# Side-chain edits at a nanobody interface with a bacterial DUF4143 protein

The target was a bacterial DUF4143 domain-containing protein, possibly a single domain of it, and the binder was a 113-residue nanobody.

Target sequence: MSYYRTPAGVEIDFIIETAKRRPGSDPRVVAVEVKRAERWDRAWEKALLSLSASAGVKVERMIGVYCGTRAYRFGDVQVWPVADFVKALYGGDVF

Starting design: QVQLQESGGGLVQPGGSLRLSCAASGTISGDILMGWYRQAPGKERELVASIFLGEFPMYAESVEGRFTISRDNVKNTLYLQMNSLKPEDTAMYYCRDLFEGSWGQGTQVTVSS

In silico complex, binder last:
Amino acid sequence: MSYYRTPAGVEIDFIIETAKRRPGSDPRVVAVEVKRAERWDRAWEKALLSLSASAGVKVERMIGVYCGTRAYRFGDVQVWPVADFVKALYGGDVF
Amino acid sequence: QVQLQESGGGLVQPGGSLRLSCAASGTISGDILMGWYRQAPGKERELVASIFLGEFPMYAESVEGRFTISRDNVKNTLYLQMNSLKPEDTAMYYCRDLFEGSWGQGTQVTVSS
């Protein structure tokens, strides 16, 4: 398992490759977008969806993380409060 | 892989303060989710505080308002400021990279008259 934290100004905060790459197969990843806002804005899902549509990568999960209190599921994008995401990450439930 | 080194523990009177430090070295994984655990004699390790991306702290209810977790991005060092210490805070305190699962060696905090 390896990970990459994207540079400042990139819309996806980090990408986790969940398995070692096999010859001839696309990397499998979990993509996470983090926002400080207390209300989620659906426009922020754009980078996640764009990555998921890209050739050369298999996005297993798309997760938005924000500072509100409600979880949402917008199609294939899961949106979690920071506290819920951290608990899931701690428990091994993200990847 | 990240290497973690705790320091700052000691003996302190009730109501006192201590600041724990955890120097981290290694890969960027140590920046995603870091935390402080403690283990009192005869009890299981419990999460005391964590910080996500160095920006989003979370606390156990037992320490909310008394403890502050923070990270110095330049020094790559995690801190736990412990104020208003109580005898029940007596424990071995461990730094952990919760994303990678690495542990430090621990630093003892003892609160007693």

Residues are numbered sequentially along each chain, not by an antibody scheme. All structures and effects on binding were computed, not measured.

The starting design covered a largely hydrophobic surface. In CDR1, Ile28, Ser29 and Ile32 gathered around the target's strand residue Tyr3, while Leu33 met its helical Val86 and Leu89. CDR2 placed Phe52 between the target's strands and helix, with Glu55 and Phe56 beside target Arg36. Framework Tyr37 and CDR3 Leu98 engaged target Tyr90, and Phe99 lay against target Tyr3, Ile16, Leu89 and Phe95.

Each round edited the best design so far, called the parent.

## The helix face and the Val34 and Arg36 patch

Round 1 introduced Leu33Phe in CDR1, and predicted affinity fell. Leucine had rested against target Val86 and Leu89. A rigid ring may have been too bulky there, although the variant could not be docked reliably enough to tell.

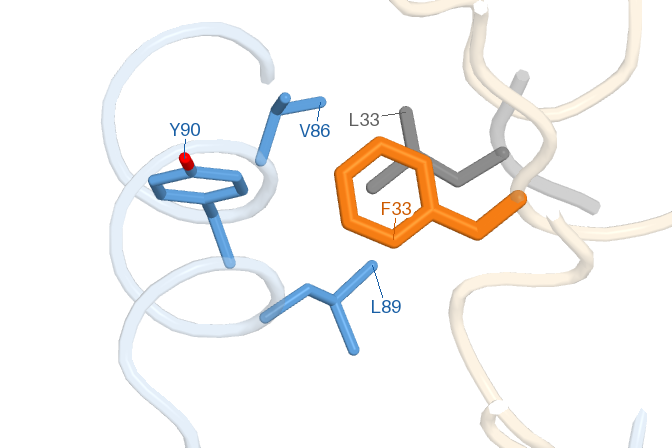
Leu33Phe beside target Val86, Leu89 and Tyr90, with the old side chain gray, the new one orange and target residues blue. Throughout, dashed lines are the polar contacts of just the one model drawn; a bond that most other predictions lack is treated as absent in the text.

Round 2 paired Phe56Leu in CDR2 with Leu98Ile in CDR3, which was computed to be unfavorable. Phe56 had spanned target Val34, Arg36, Cys67 and Val82, and Leu98 had touched Tyr90. Leucine might cover less of that patch than a ring, but no dependable complex emerged and the edits could not be separated.

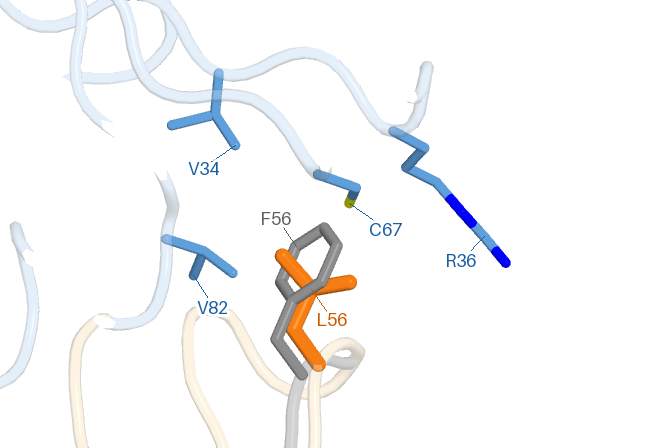
Phe56Leu with target Val34, Arg36, Cys67 and Val82.

In round 3, Phe52Trp and Leu98Gln together were predicted to diminish binding. Phe52 had been surrounded by target Phe14, Val34, Phe85, Val86 and Leu89. Tryptophan could have crowded this pocket, or glutamine could have weakened the nonpolar contact with Tyr90. The binding mode was too uncertain to decide.

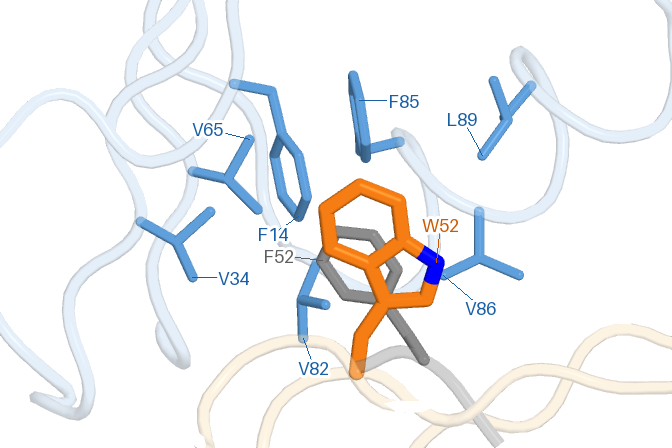
Phe52Trp among target Phe14, Val34, Phe85, Val86 and Leu89.

Round 4 tested Phe56Asp alone, and predicted affinity was lower, with no trustworthy placement. Although target Arg36 offered a positive charge nearby, a short carboxylate probably could not replace the ring's contacts with Val34, Cys67 and Val82.

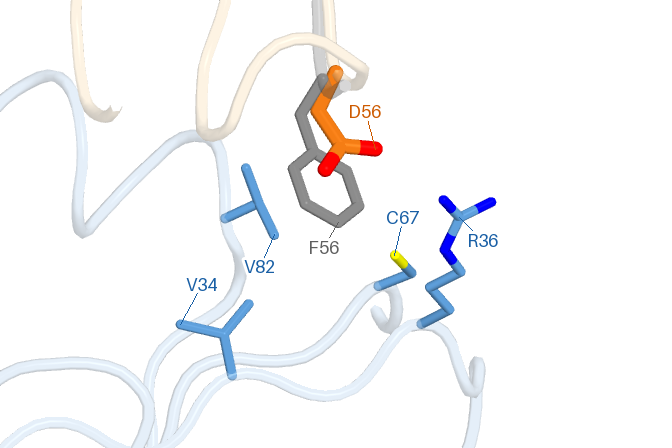
Phe56Asp, laid onto the parent's pose, with target Val34, Arg36, Cys67 and Val82.

Phe52Tyr and Phe56Gln, combined in round 5, were predicted to be harmful. Both put polar groups where CDR2 had met mostly nonpolar target surface. Burying such groups without partners is costly, but the unresolved complex left this an inference.

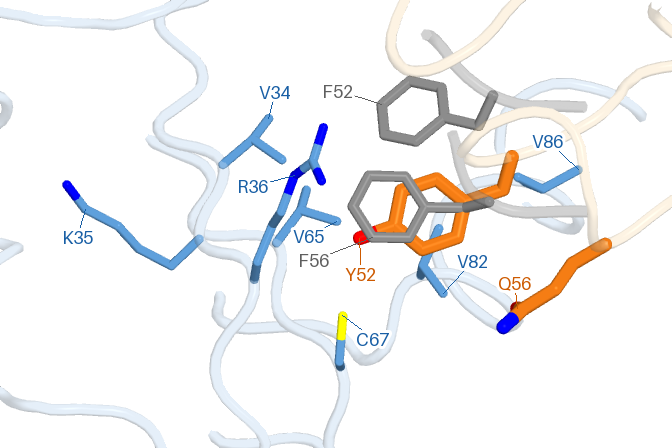
Phe52Tyr and Phe56Gln near target Val34, Arg36, Val82 and Val86.

Round 6 made the CDR2 edit Glu55Ser, and predicted affinity dropped. Glutamate had formed a salt bridge with target Arg36, which short, neutral serine could not reproduce. The variant had no reliable docking, suggesting that the charge pair helped hold the loop.

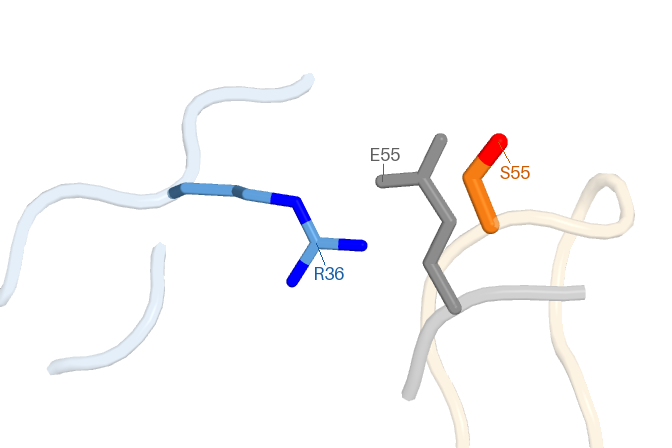
Glu55Ser beside target Arg36.

In round 7, Phe56Tyr was computed to be unfavorable. The ring was kept, yet the binder's placement became uncertain. The patch around target Val34, Cys67 and Val82 may have offered neither room nor a partner for the added hydroxyl.

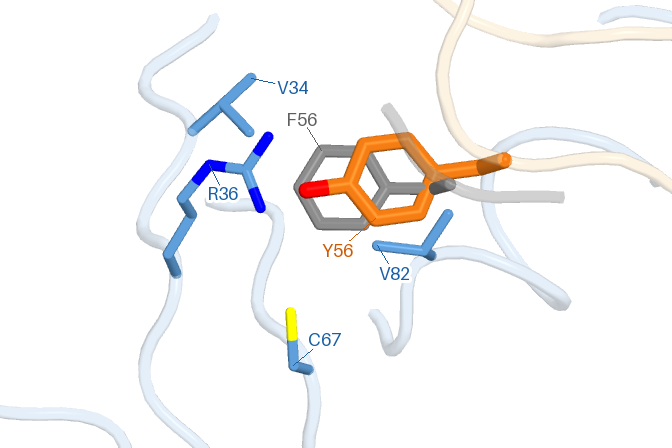
Phe56Tyr with target Val34, Arg36, Cys67 and Val82.

## The Tyr3 strand and the Arg36 patch

Round 8 combined Ser29Ile in CDR1 with Phe56Arg, and predicted affinity was lower. Ser29 had touched target Tyr3 and formed a backbone hydrogen bond with it. Branched isoleucine might have disturbed that geometry, while arginine would bring like charge near target Arg36. No credible complex was available to test either idea.

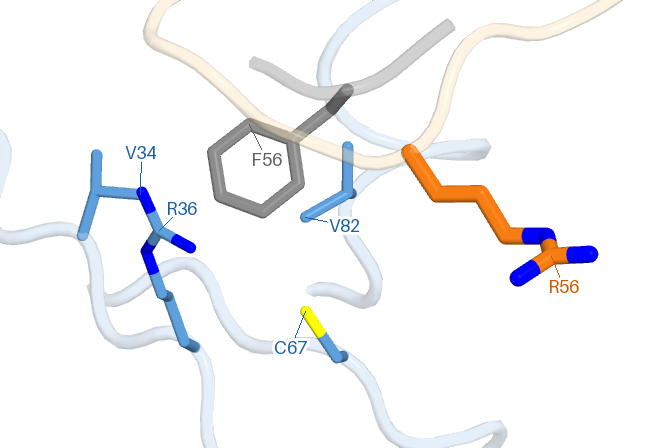
Phe56Arg, laid onto the parent's pose, with target Val34, Arg36, Cys67 and Val82.

Round 9 joined Ile28Ser in CDR1 to Phe56Tyr, a pair predicted to diminish binding. Serine removed the hydrocarbon that had leaned on target Tyr3, and docking was again uncertain. Because Phe56Tyr was unfavorable alone, this said little about position 28. The starting design remained the parent.

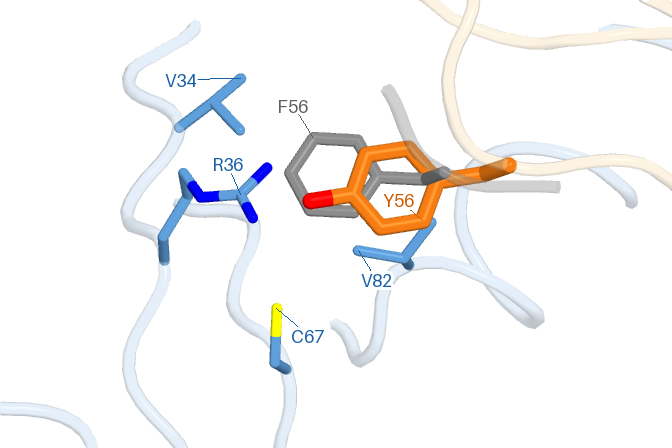
Phe56Tyr near target Val34, Arg36, Cys67 and Val82.

## Around Lys87 and Tyr90

In round 10, Ser50Leu in CDR2 and Leu98Ile were predicted to boost binding. Ser50 had only grazed target Val86, whereas leucine reached Tyr90, which Ile98 also touched as Leu98 had. Binder Met58 gained contact with target Lys87, and Leu33 lost Val86. Added hydrophobic cover of Tyr90 was a plausible cause, though neither edit was tested alone. Both were carried forward.

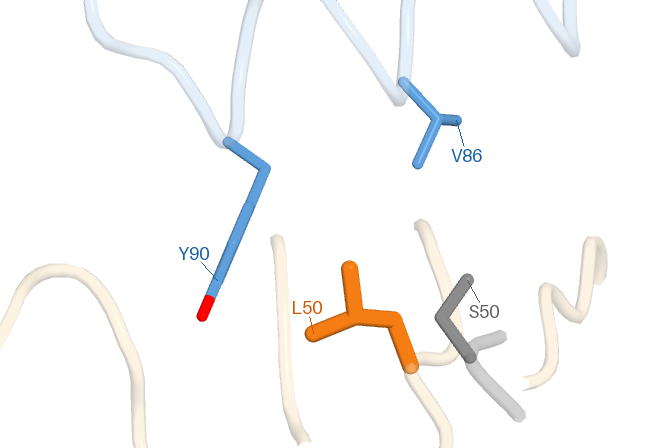
Ser50Leu with target Val86 and Tyr90.

Round 11 introduced Met58Glu in CDR2, and predicted affinity rose. Methionine had lain along target Ala83, Val86 and Lys87, while glutamate lay against Lys87 and Tyr90. Its negative charge may have suited the lysine, although no salt bridge was identified. Framework Leu47 gained a backbone hydrogen bond with Tyr90, and Ser29 engaged Tyr3 as it had at the start. Meanwhile, Tyr37 lost its hydrogen bond to Tyr90, Leu33 left that residue, and Phe52 left Val34. This variant became the parent.

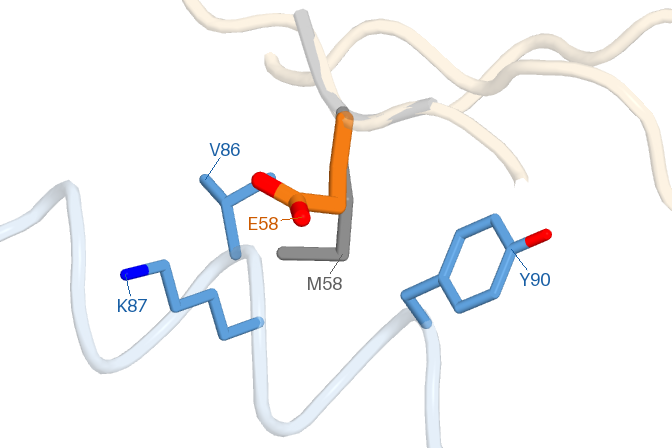
Met58Glu, with the old binder laid onto the new pose, beside target Val86, Lys87 and Tyr90.

Glu58Asp, in round 12, was computed to be strongly unfavorable. One methylene shorter, aspartate lost target Tyr90 and only brushed Val86 and Lys87. Charge without sufficient reach appeared inadequate, and Glu58 stayed.

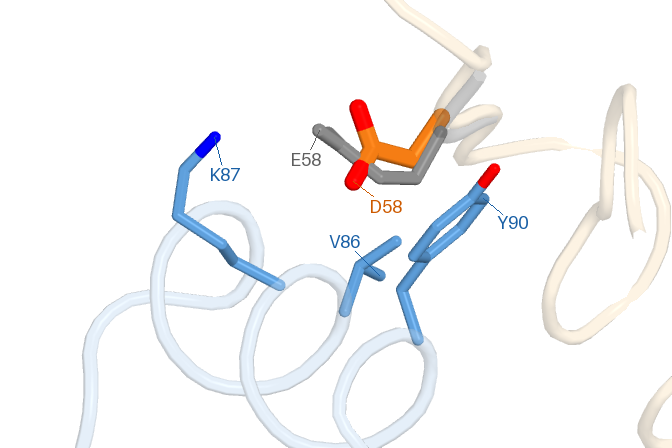
Glu58Asp with target Val86, Lys87 and Tyr90.

Round 13 paired Leu50Ile with Leu53Pro in CDR2, and predicted affinity fell sharply. In the parent, Leu50 had rested on target Tyr90, while Leu53 had only skimmed Val34. Isoleucine's earlier branching could have spoiled the fit, or proline could have distorted the loop. The variant lacked a dependable docking and was dropped.

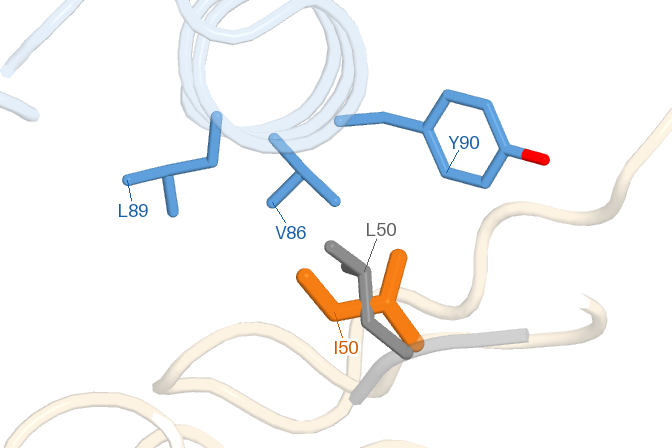
Leu50Ile, laid onto the parent's pose, with target Val86, Leu89 and Tyr90.

## The Tyr3, Phe14 and Phe95 cluster

In round 14, Gly30Ala in CDR1 and Phe99Met in CDR3 were predicted to be helpful. Alanine's methyl group settled against target Tyr3, which glycine had scarcely reached. Methionine kept target Ile16 and Phe95 but exchanged Tyr3 for Phe14, perhaps because a flexible chain fitted this cluster more easily than a ring. Binder Leu33 gained contact with Phe95, while Ser29 lost its contact and hydrogen bond with Tyr3. The edits were carried forward together, their separate effects unknown.

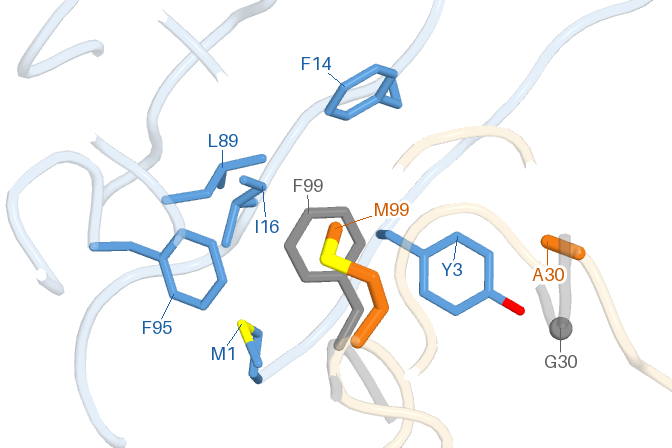
Phe99Met and Gly30Ala near target Tyr3, Phe14, Ile16 and Phe95.

Round 15 tested Ile32Met in CDR1 with Pro57Tyr in CDR2, and predicted affinity was much lower. Ile32 had bridged target Tyr3 and Phe14, but methionine kept only Phe14. Tyr57, like proline, made only glancing contact with target Val86, which Glu58 now touched. The lost bridge or the loss of proline's rigidity may have mattered, but the contacts did not clearly explain so large a drop.

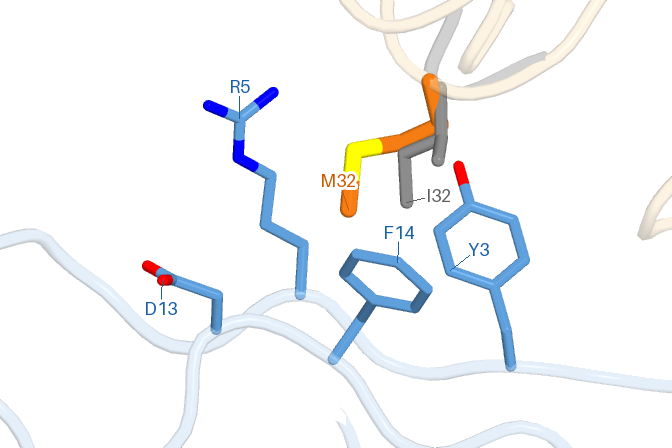
Ile32Met with target Tyr3, Arg5, Asp13 and Phe14.

Round 16 combined Phe56Ile with Met99Phe, which was predicted to diminish binding greatly. The parent's Phe56 had rested on target Val82, and Met99 on Phe14, Ile16 and Phe95. One edit removed a ring and the other restored one, so either could have upset the fit. No reliable complex was obtained.

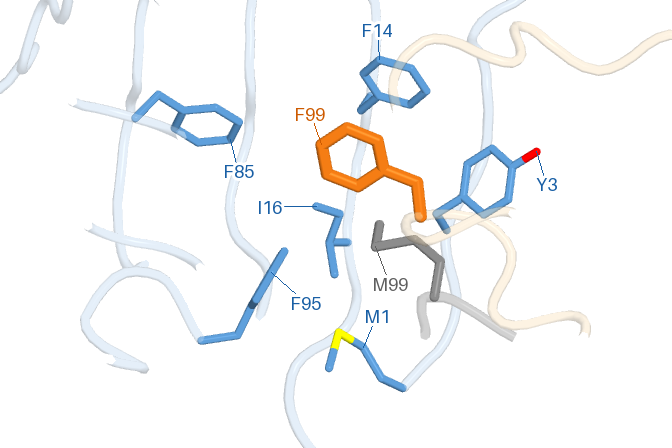
Met99Phe among target Tyr3, Phe14, Ile16 and Phe95.

In round 17, Glu58Met and Met99Phe restored two starting residues, and predicted affinity fell steeply. The binder shifted. Met58 touched target Val86 and Lys87 but not Tyr90, and Phe99 traded Phe14 and Ile16 for Tyr3 and Leu89 while keeping Phe95. Framework Leu47 and Ala60 lost their backbone hydrogen bonds to Tyr90, and Leu33 moved from Phe95 to Tyr90. The return of Tyr37's hydrogen bond to Tyr90 and Phe52's contact with Val34 apparently did not compensate.

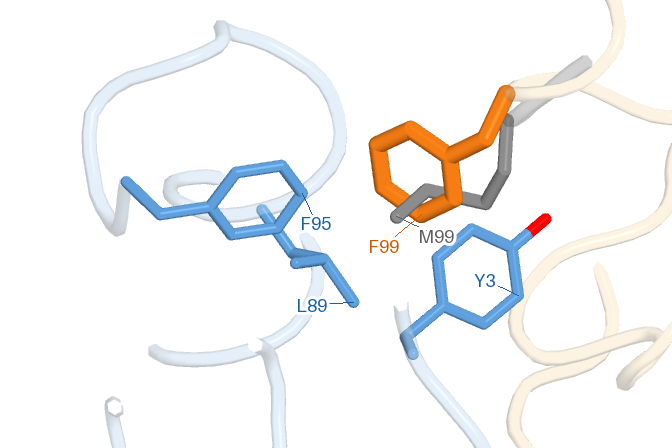
Met99Phe, with the old binder laid onto the new pose, beside target Tyr3, Leu89 and Phe95.

## The interface as a whole

The best design came from round 14 and carried Gly30Ala, Ser50Leu, Met58Glu, Leu98Ile and Phe99Met. Its predicted affinity was far higher than that of the starting design, and its interface was modelled with confidence.

Final design: QVQLQESGGGLVQPGGSLRLSCAASGTISADILMGWYRQAPGKERELVALIFLGEFPEYAESVEGRFTISRDNVKNTLYLQMNSLKPEDTAMYYCRDIMEGSWGQGTQVTVSS

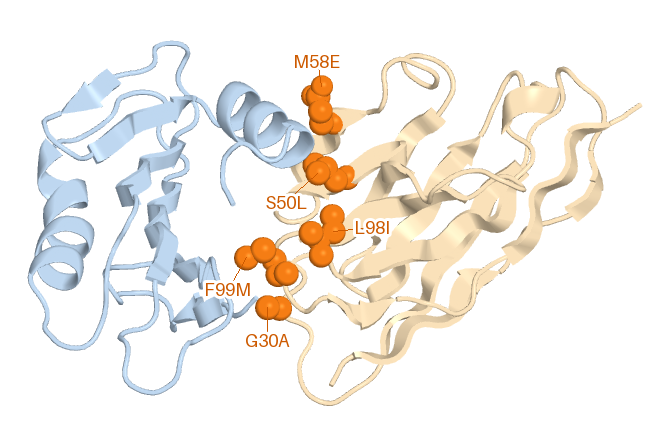
The final complex, with the target pale blue, the binder pale orange and side chains that differ from the start as orange spheres.

The predictions favored a closely fitted hydrophobic center, with binder Phe52 between target Phe14 and the helix, Leu33 against Leu89 and Phe95, and Phe56 against Val82. The target's Tyr3, Phe14, Ile16 and Phe95 were best served by nonpolar, nonaromatic side chains: Ala30, Ile32 and Met99. Target Tyr90 was held by Leu50 and by the backbone at positions 47 and 60. Long acidic side chains were preferred near the basic target residues, with Glu55 at Arg36 and Glu58 at Lys87.

The predictions argued against a ring at position 33, shortening either glutamate, and replacing Phe56, where even tyrosine was unfavorable. Larger or more polar rings at position 52, proline at 53 and a return to phenylalanine at 99 were also disfavored, though each was tested only alongside another edit.